Client: The site I want to bind mixes exposed acidic side chains with hydrophobic patches and a strand edge. How does a small protein satisfy all three?

Consultant: In principle, with complementary charge, close nonpolar packing and backbone hydrogen bonds. What are the proteins?

Client: The target is a HicB family antitoxin of a type II toxin-antitoxin system, from a Bacteroidales bacterium: MKKKVTAVIETGPDHRYSIYSCDECLPYGVIGTGDTIPEAKEDFMCAYEEVKASIVESGEPFIDAEFVFRYDIPSFLQEFAYAFTLSGLERITGINQKQLGHYVSGYRKPSAKTIRRMEEGIHKFCEHLSEIHFVGV

The starting design is a 74-residue minibinder: MRKVVKARIRFFDKNGDELLDLSFYSPEEDVEKIAEKLKKLVEDYYKEQGIDLGSKSKRAFKFGNELVVEFYFN

This is the structural model for those sequences.
Amino acid sequence: MKKKVTAVIETGPDHRYSIYSCDECLPYGVIGTGDTIPEAKEDFMCAYEEVKASIVESGEPFIDAEFVFRYDIPSFLQEFAYAFTLSGLERITGINQKQLGHYVSGYRKPSAKTIRRMEEGIHKFCEHLSEIHFVGV
Amino acid sequence: MRKVVKARIRFFDKNGDELLDLSFYSPEEDVEKIAEKLKKLVEDYYKEQGIDLGSKSKRAFKFGNELVVEFYFN
Repeated sequence: MKKKVTAVIETGPDHRYSIYSCDECLPYGVIGTGDTIPEAKEDFMCAYEEVKASIVESGEPFIDAEFVFRYDIPSFLQEFAYAFTLSGLERITGINQKQLGHYVSGYRKPSAKTIRRMEEGIHKFCEHLSEIHFVGV
Repeated sequence: MRKVVKARIRFFDKNGDELLDLSFYSPEEDVEKIAEKLKKLVEDYYKEQGIDLGSKSKRAFKFGNELVVEFYFN
């Protein structure tokens, strides 16, 4: 039986990605790192399997996790900086670009309402992109 | 290959009363970072209850085969 567990994607001090999972209801914690999100996820899953193997070898019960990977705002902005400017994200989400900059720097933590607004704006933008058709095909 | 250890994380309030006592497995090198993340979860839980746990101190030590991390809220 697998427990759904959030794995948080964040940036480290050298702009490398760090993915961590810890839950007060689970008997383990896991961290992975990498230069890219795929690398960090791979390292994270490797760490998870090593912790699992160690607990199983000790003869203790293991609670399987099904990870849901979630970005913090700075890691999202870093990963997608090639496609989005802060002014572009303001147009997409309605969130002021100075506020977005404060979230990146860590000067301010976004409210849950602000996080939902950002996510909704991005999702609506993605729906818009998926409807694009070009002439000539 | 990571060296996986069992850690014990304890949280105490300003009066020295134990708020929480957790045990978990993780690679030894990650124990304190994971402990800080768990501390954040505890802080957020009490903040949602209207309780600001305030500043804190930390100590870490080995006790038998366990690595123990204790947080003291003020």

Consultant: All structures and binding effects here are computed, from assessments of modelled interfaces, and none is measured. Initially, the binder's second strand pairs with the target's backbone at Pro27 and Gly29. Its first helix lies across the target's sheet, and its N-terminal loop meets a target helix. Each step changes the binder and is compared with the baseline, the best design so far.

Client: What does Leu41→Arg do, in the first helix?

Consultant: It is expected to enhance affinity. Leucine only grazes the target's Cys22 and Glu24, whereas arginine rests against Cys22 and hydrogen-bonds to its backbone. A longer side chain with a donor at its tip seems to suit this loop. Arg41 enters the baseline.

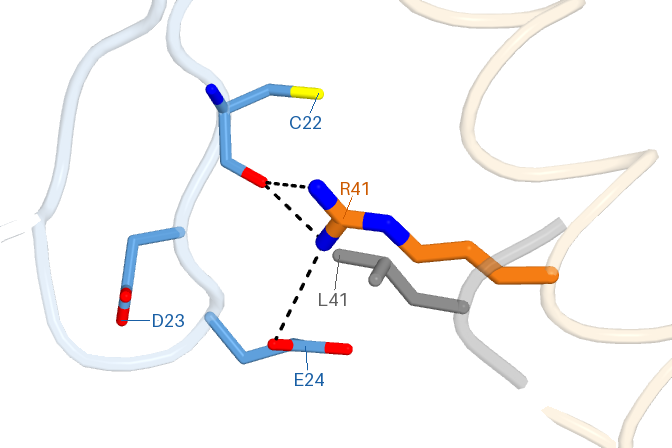
Leu41→Arg beside target Cys22, Asp23 and Glu24, with the old side chain gray, the new one orange and target residues blue. Here and below, any dashes link polar atoms that lie close in one sampled model; only those that persist from model to model count as bonds in the text.

Client: And Arg2→Leu, Ser26→Glu and Arg41→Asp together?

Consultant: The predicted effect is strongly negative, with no reliable binding pose. In the N-terminal loop, Arg2 forms salt bridges with the target's Asp43 and Glu50, which leucine cannot do. Two new carboxylates also approach an acidic surface, so several causes are plausible.

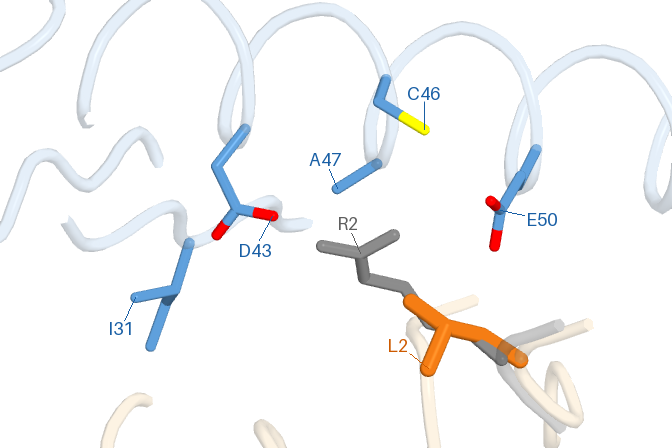
Arg2→Leu, laid onto the earlier pose, near target Asp43, Ala47 and Glu50.

Client: What about Tyr25→Phe and Pro27→Lys in the second strand, with Lys37→Asp in the helix?

Consultant: They are expected to reduce affinity greatly. Phe25 keeps the strand pairing but lacks the hydroxyl that bonds to the target's Glu60. Lys27 trades packing on target Val51 for contact with Ala47 and a salt bridge to Glu50. Asp37 hydrogen-bonds to target Tyr20 but gives up the salt bridge to Glu10. The new polar contacts apparently cannot cover the losses.

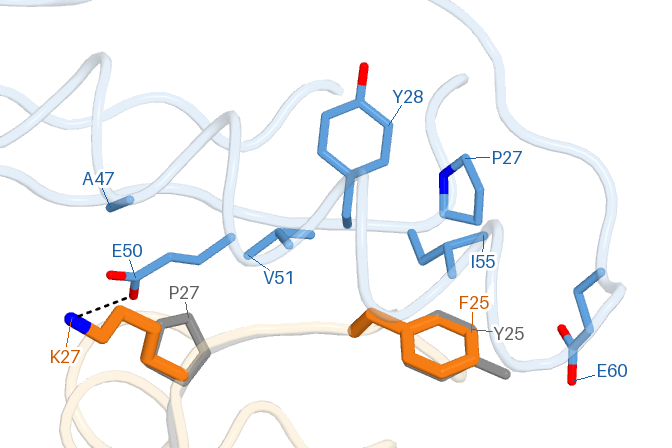
Tyr25→Phe and Pro27→Lys with target Glu50, Val51, Ile55 and Glu60.

Client: How does Asp30→Tyr fare alone?

Consultant: A large reduction in affinity is expected, and the model cannot place the binder confidently. Asp30 sits early in the helix, against the target's Ile31. A ring may be too bulky there, though without a dependable structure that is conjecture.

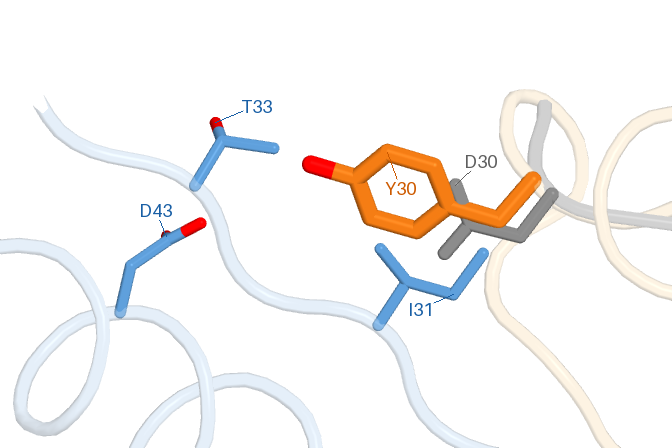
Asp30→Tyr near target Ile31, Thr33 and Asp43.

Client: Suppose we combine Arg2→Glu, Phe24→Ala and Lys40→Ala.

Consultant: The predicted effect is very negative, again without a trustworthy pose. Glu2 would face two target carboxylates, and Ala24 removes a ring that lies against the target's Pro27 and Tyr28. Ala40 removes a charge that starts out near target Lys109, but any relief is hidden in the combination.

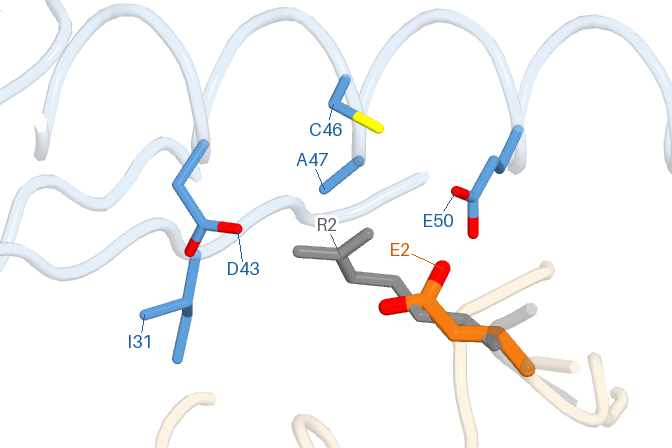
Arg2→Glu, overlaid on the earlier pose, beside target Asp43 and Glu50.

Client: And Arg2→Ser by itself?

Consultant: That is expected to reduce affinity sharply, and no convincing complex emerges. This step isolates position 2. Serine is polar but short and uncharged, so it probably replaces neither arginine's salt bridges nor its packing along the target's Ala47 and Glu50.

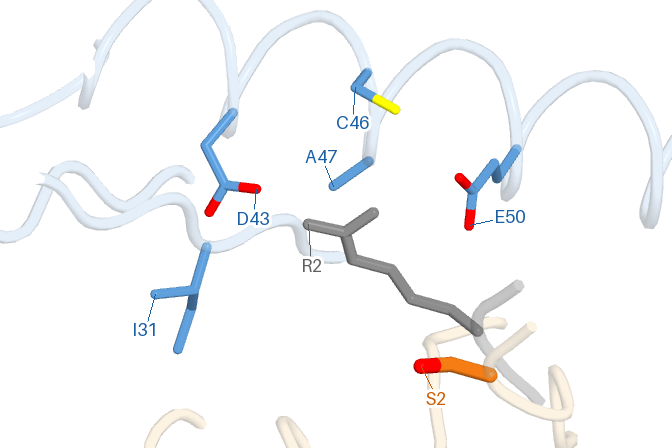
Arg2→Ser, placed on the earlier pose, near target Asp43, Ala47 and Glu50.

Client: What happens with Phe24→Tyr, Tyr25→Asn and Lys37→Leu?

Consultant: The predicted effect is heavily negative, and the binder's placement becomes uncertain. Asparagine lacks the ring that Tyr25 lays against the target's Tyr28, Ile55 and Glu60, while leucine cannot pair with target Glu10. The added hydroxyl at 24 cannot be judged separately.

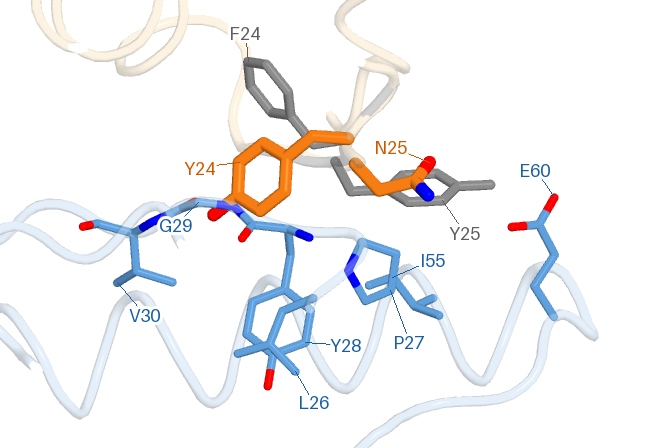
Tyr25→Asn and Phe24→Tyr, laid onto the earlier pose, near target Pro27, Tyr28, Ile55 and Glu60.

Client: What about Arg41→Val?

Consultant: It is expected to reduce affinity. Valine makes no lasting contact with the target, so the packing and backbone hydrogen bond at target Cys22 both disappear. Like leucine, it seems to lack the reach and the donor this loop can use.

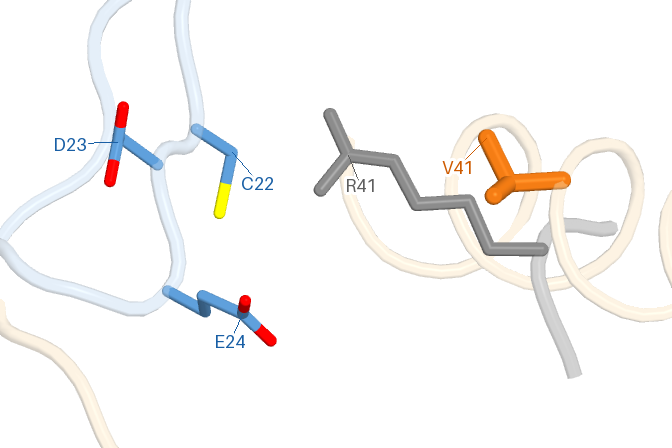
Arg41→Val beside target Cys22, Asp23 and Glu24.

Client: And Arg2→Phe?

Consultant: Here the predicted effect is strongly negative, with no credible pose. Phenylalanine offers bulk but no charge for the target's Asp43 and Glu50. Taken with serine, this suggests that neither size nor polarity alone replaces a long, positive side chain.

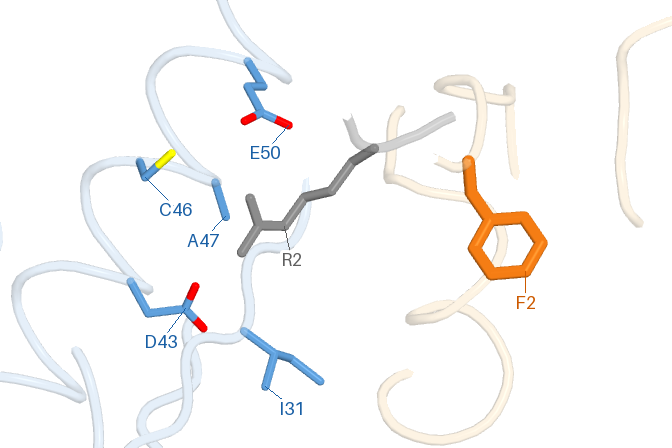
Arg2→Phe, overlaid on the earlier pose, near target Asp43, Ala47 and Glu50.

Client: How about Asp30→Phe, Lys37→Arg and Leu38→Glu, all in the helix?

Consultant: They are expected to reduce affinity greatly. Phe30 extends its packing from target Ile31 to Val30 and Ala47, and Arg37 keeps the salt bridge to target Glu10. Glu38 leaves target Cys22 and hydrogen-bonds to Tyr20. Putting a charge where leucine was packed could be costly, but the other changes remain suspects.

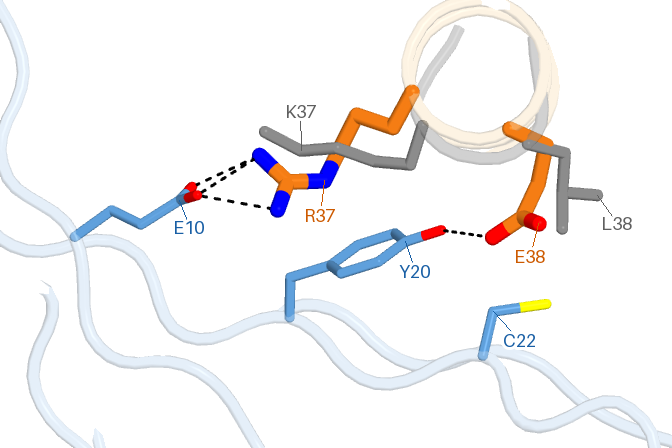
Lys37→Arg and Leu38→Glu with target Glu10, Tyr20 and Cys22.

Client: What of Lys33→Glu, Ile34→Met and Lys47→Arg, along the same helix?

Consultant: Their predicted effect is positive, and all three are carried forward. Met34 keeps isoleucine's contacts with the target's Cys22, Gly29 and Ile31 and adds Val30, perhaps because its flexible chain fits the surface better. Glu33 rests on target Ile31 as lysine does, and Arg47 merely brushes target Lys109. The binder's Lys37 also gains a hydrogen bond to target Ser18, while its Phe24 shifts from target Pro27 toward Cys22. No single change can claim the gain.

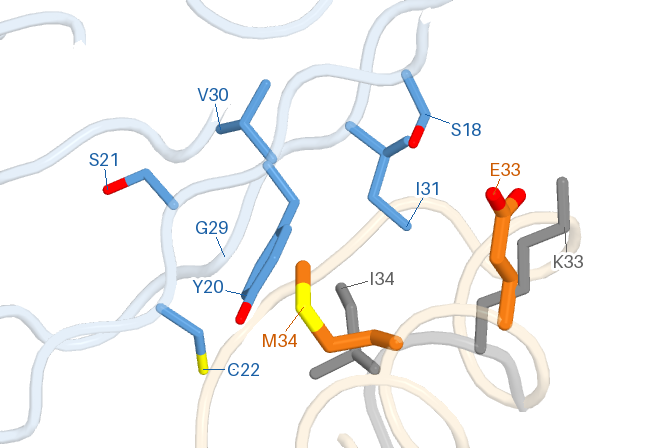
Ile34→Met and Lys33→Glu with target Cys22, Gly29, Val30 and Ile31.

Client: And Lys37→Tyr on that baseline?

Consultant: The predicted effect is neutral, so Lys37 stays. Tyrosine gives up the salt bridge to target Glu10 and the hydrogen bond to Ser18, but packs against Val8, Glu10 and Tyr20. The binder's Glu33 gains a hydrogen bond to target Tyr20, while Arg41 loses its own to target Cys22. Packing seems able to substitute for charge here.

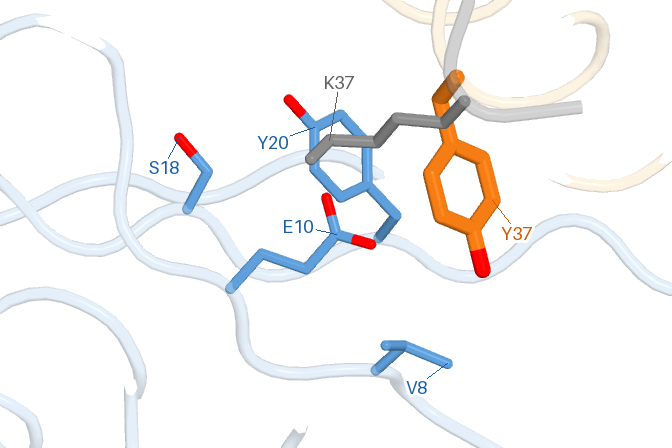
Lys37→Tyr among target Val8, Glu10, Ser18 and Tyr20.

Client: What do Met1→Leu, Phe24→Leu and Lys37→Arg give?

Consultant: A large reduction in affinity is expected. Residue 1 only skims the target's Glu50 either way. Leu24 keeps target Tyr28 but loses Cys22, and Arg37 keeps target Glu10 but loses Ser18. These modest differences do not fully explain so large a drop.

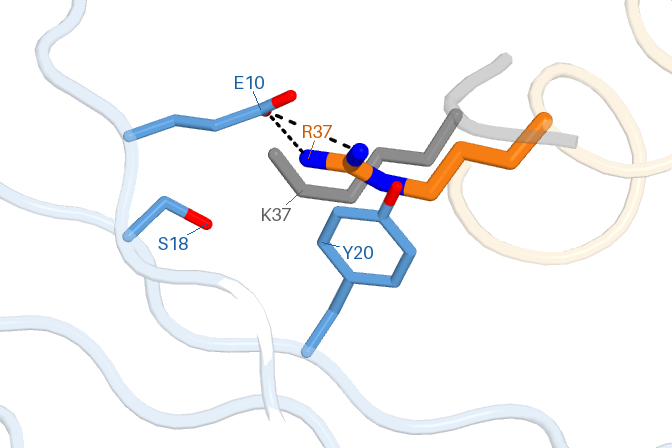
Lys37→Arg with target Glu10, Ser18 and Tyr20.

Client: Consider Phe24→Pro, Asp30→Ser and Arg41→Val.

Consultant: The predicted effect is severely negative, leaving the pose unresolved. Proline removes the ring contacting target Cys22 and Tyr28, and may distort the pairing strand. Serine alters the contact with target Ile31, and Val41 is already predicted to be unfavorable alone.

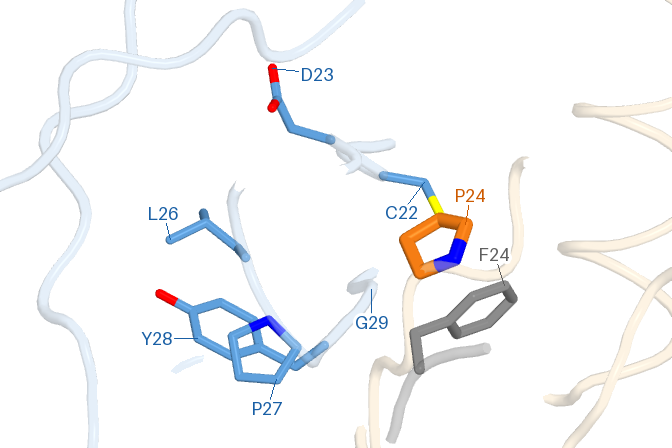
Phe24→Pro, laid onto the earlier pose, near target Cys22, Pro27 and Tyr28.

Client: How does Asp30→Tyr behave on the present baseline?

Consultant: It is again expected to reduce affinity greatly, though now there is a pose to inspect. Tyrosine keeps contact with the target's Ile31 and hydrogen-bonds to Asp43, but the binder's Arg2 loses its backbone hydrogen bond with target Glu50. The ring may disturb how that arginine is seated.

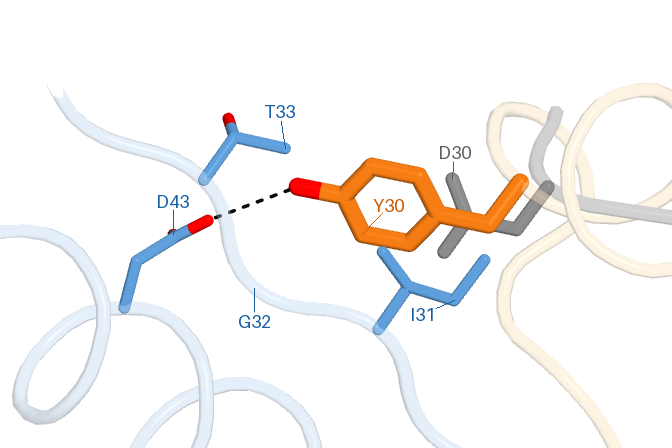
Asp30→Tyr with target Ile31, Thr33 and Asp43.

Client: What about Leu20→Phe, Leu22→Lys and Ser26→Ile, in the second strand?

Consultant: These are expected to enhance affinity, and they join the baseline. Leu22 has no steady contact, whereas Lys22 lies against the target's Cys22 and hydrogen-bonds to the backbone of Asp23, Glu24 and Leu26. An ammonium group is well suited to a loop's carbonyl oxygens. Ile26 packs against target Gly29, which serine hardly reaches, and position 20 stays off the interface. The binder's Met34 also swaps target Val30 for Tyr20. Lys22 is an appealing explanation, but it is not isolated.

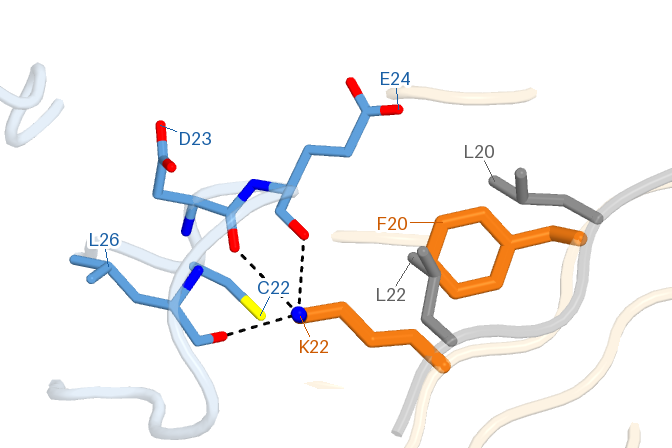
Leu22→Lys and Leu20→Phe with target Cys22, Asp23, Glu24 and Leu26.

Client: And Lys3→Pro, Asp30→Tyr and Lys40→Arg?

Consultant: The predicted effect is negative. Position 3 makes no steady contact, and Arg40 retains the salt bridge that Lys40 now forms with target Glu10. Tyr30 still touches target Ile31, but the binder's Arg2 loses its packing on target Ala47 and its backbone hydrogen bond with Glu50. That echoes the earlier disturbance with tyrosine, although three changes are involved.

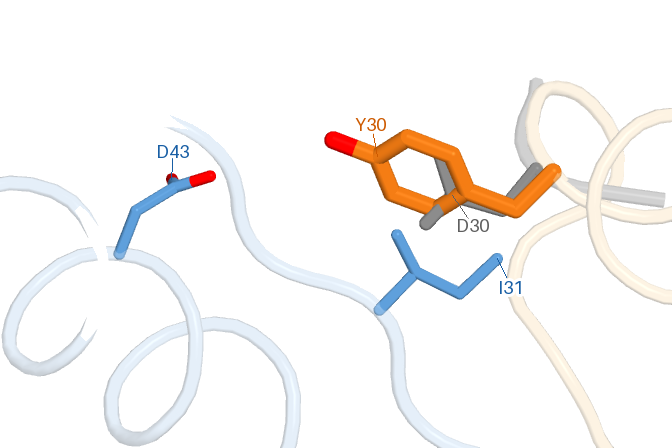
Asp30→Tyr beside target Ile31 and Asp43.

Client: What follows from Phe20→Leu, Pro27→Ile and Phe63→Glu?

Consultant: Predicted affinity is essentially unchanged, so the baseline stands. Position 20 and position 63, in the third strand, have no persistent target contacts. Ile27 packs against the target's Ala47 instead of Val51, while the binder's Arg2 and Phe24 each lose a packing contact. Position 27 seems to tolerate another nonpolar side chain.

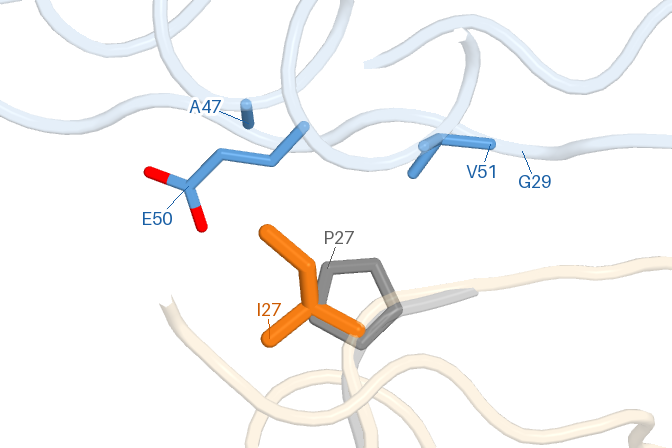
Pro27→Ile near target Gly29, Ala47, Glu50 and Val51.

Client: Which design comes out best overall?

Consultant: The one carrying Leu20→Phe, Leu22→Lys, Ser26→Ile, Lys33→Glu, Ile34→Met, Leu41→Arg and Lys47→Arg. Its interface is modelled with confidence, and it is expected to have much greater affinity than the start.

Its sequence is: MRKVVKARIRFFDKNGDELFDKSFYIPEEDVEEMAEKLKKRVEDYYREQGIDLGSKSKRAFKFGNELVVEFYFN

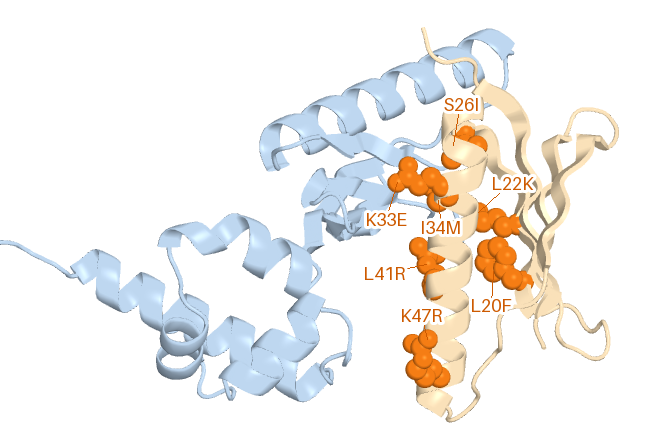
The final complex, with the target pale blue, the binder pale orange and side chains that differ from the start as orange spheres.

Client: So what does this target want from a binder?

Consultant: The predictions most clearly favor arginine at binder position 2, spanning the target's Asp43 and Glu50. They also favor long, positive hydrogen-bond donors at 22 and 41, directed at the backbone of the target's Cys22 loop, with the evidence cleaner for 41.

Between those regions, the best design pairs its strand with the target through Tyr25, flanked by aromatic Phe24 and nonpolar Ile26 and Pro27. Its Met34 and Leu38 cover the patch around target Cys22. These preferences rest on combined changes and are less certain. Near target Glu10 and Tyr20, binder position 37 accepts either lysine's charge or tyrosine's packing.

The predictions argue against removing the charge at 2, putting a short hydrophobic residue at 41, or placing tyrosine at 30, where aspartate is retained. More tentatively, they discourage losing the rings at 24 and 25 or adding acids at 37 and 38. A new hydrogen bond seems to be worth little if it unsettles the contacts already holding the binder in place.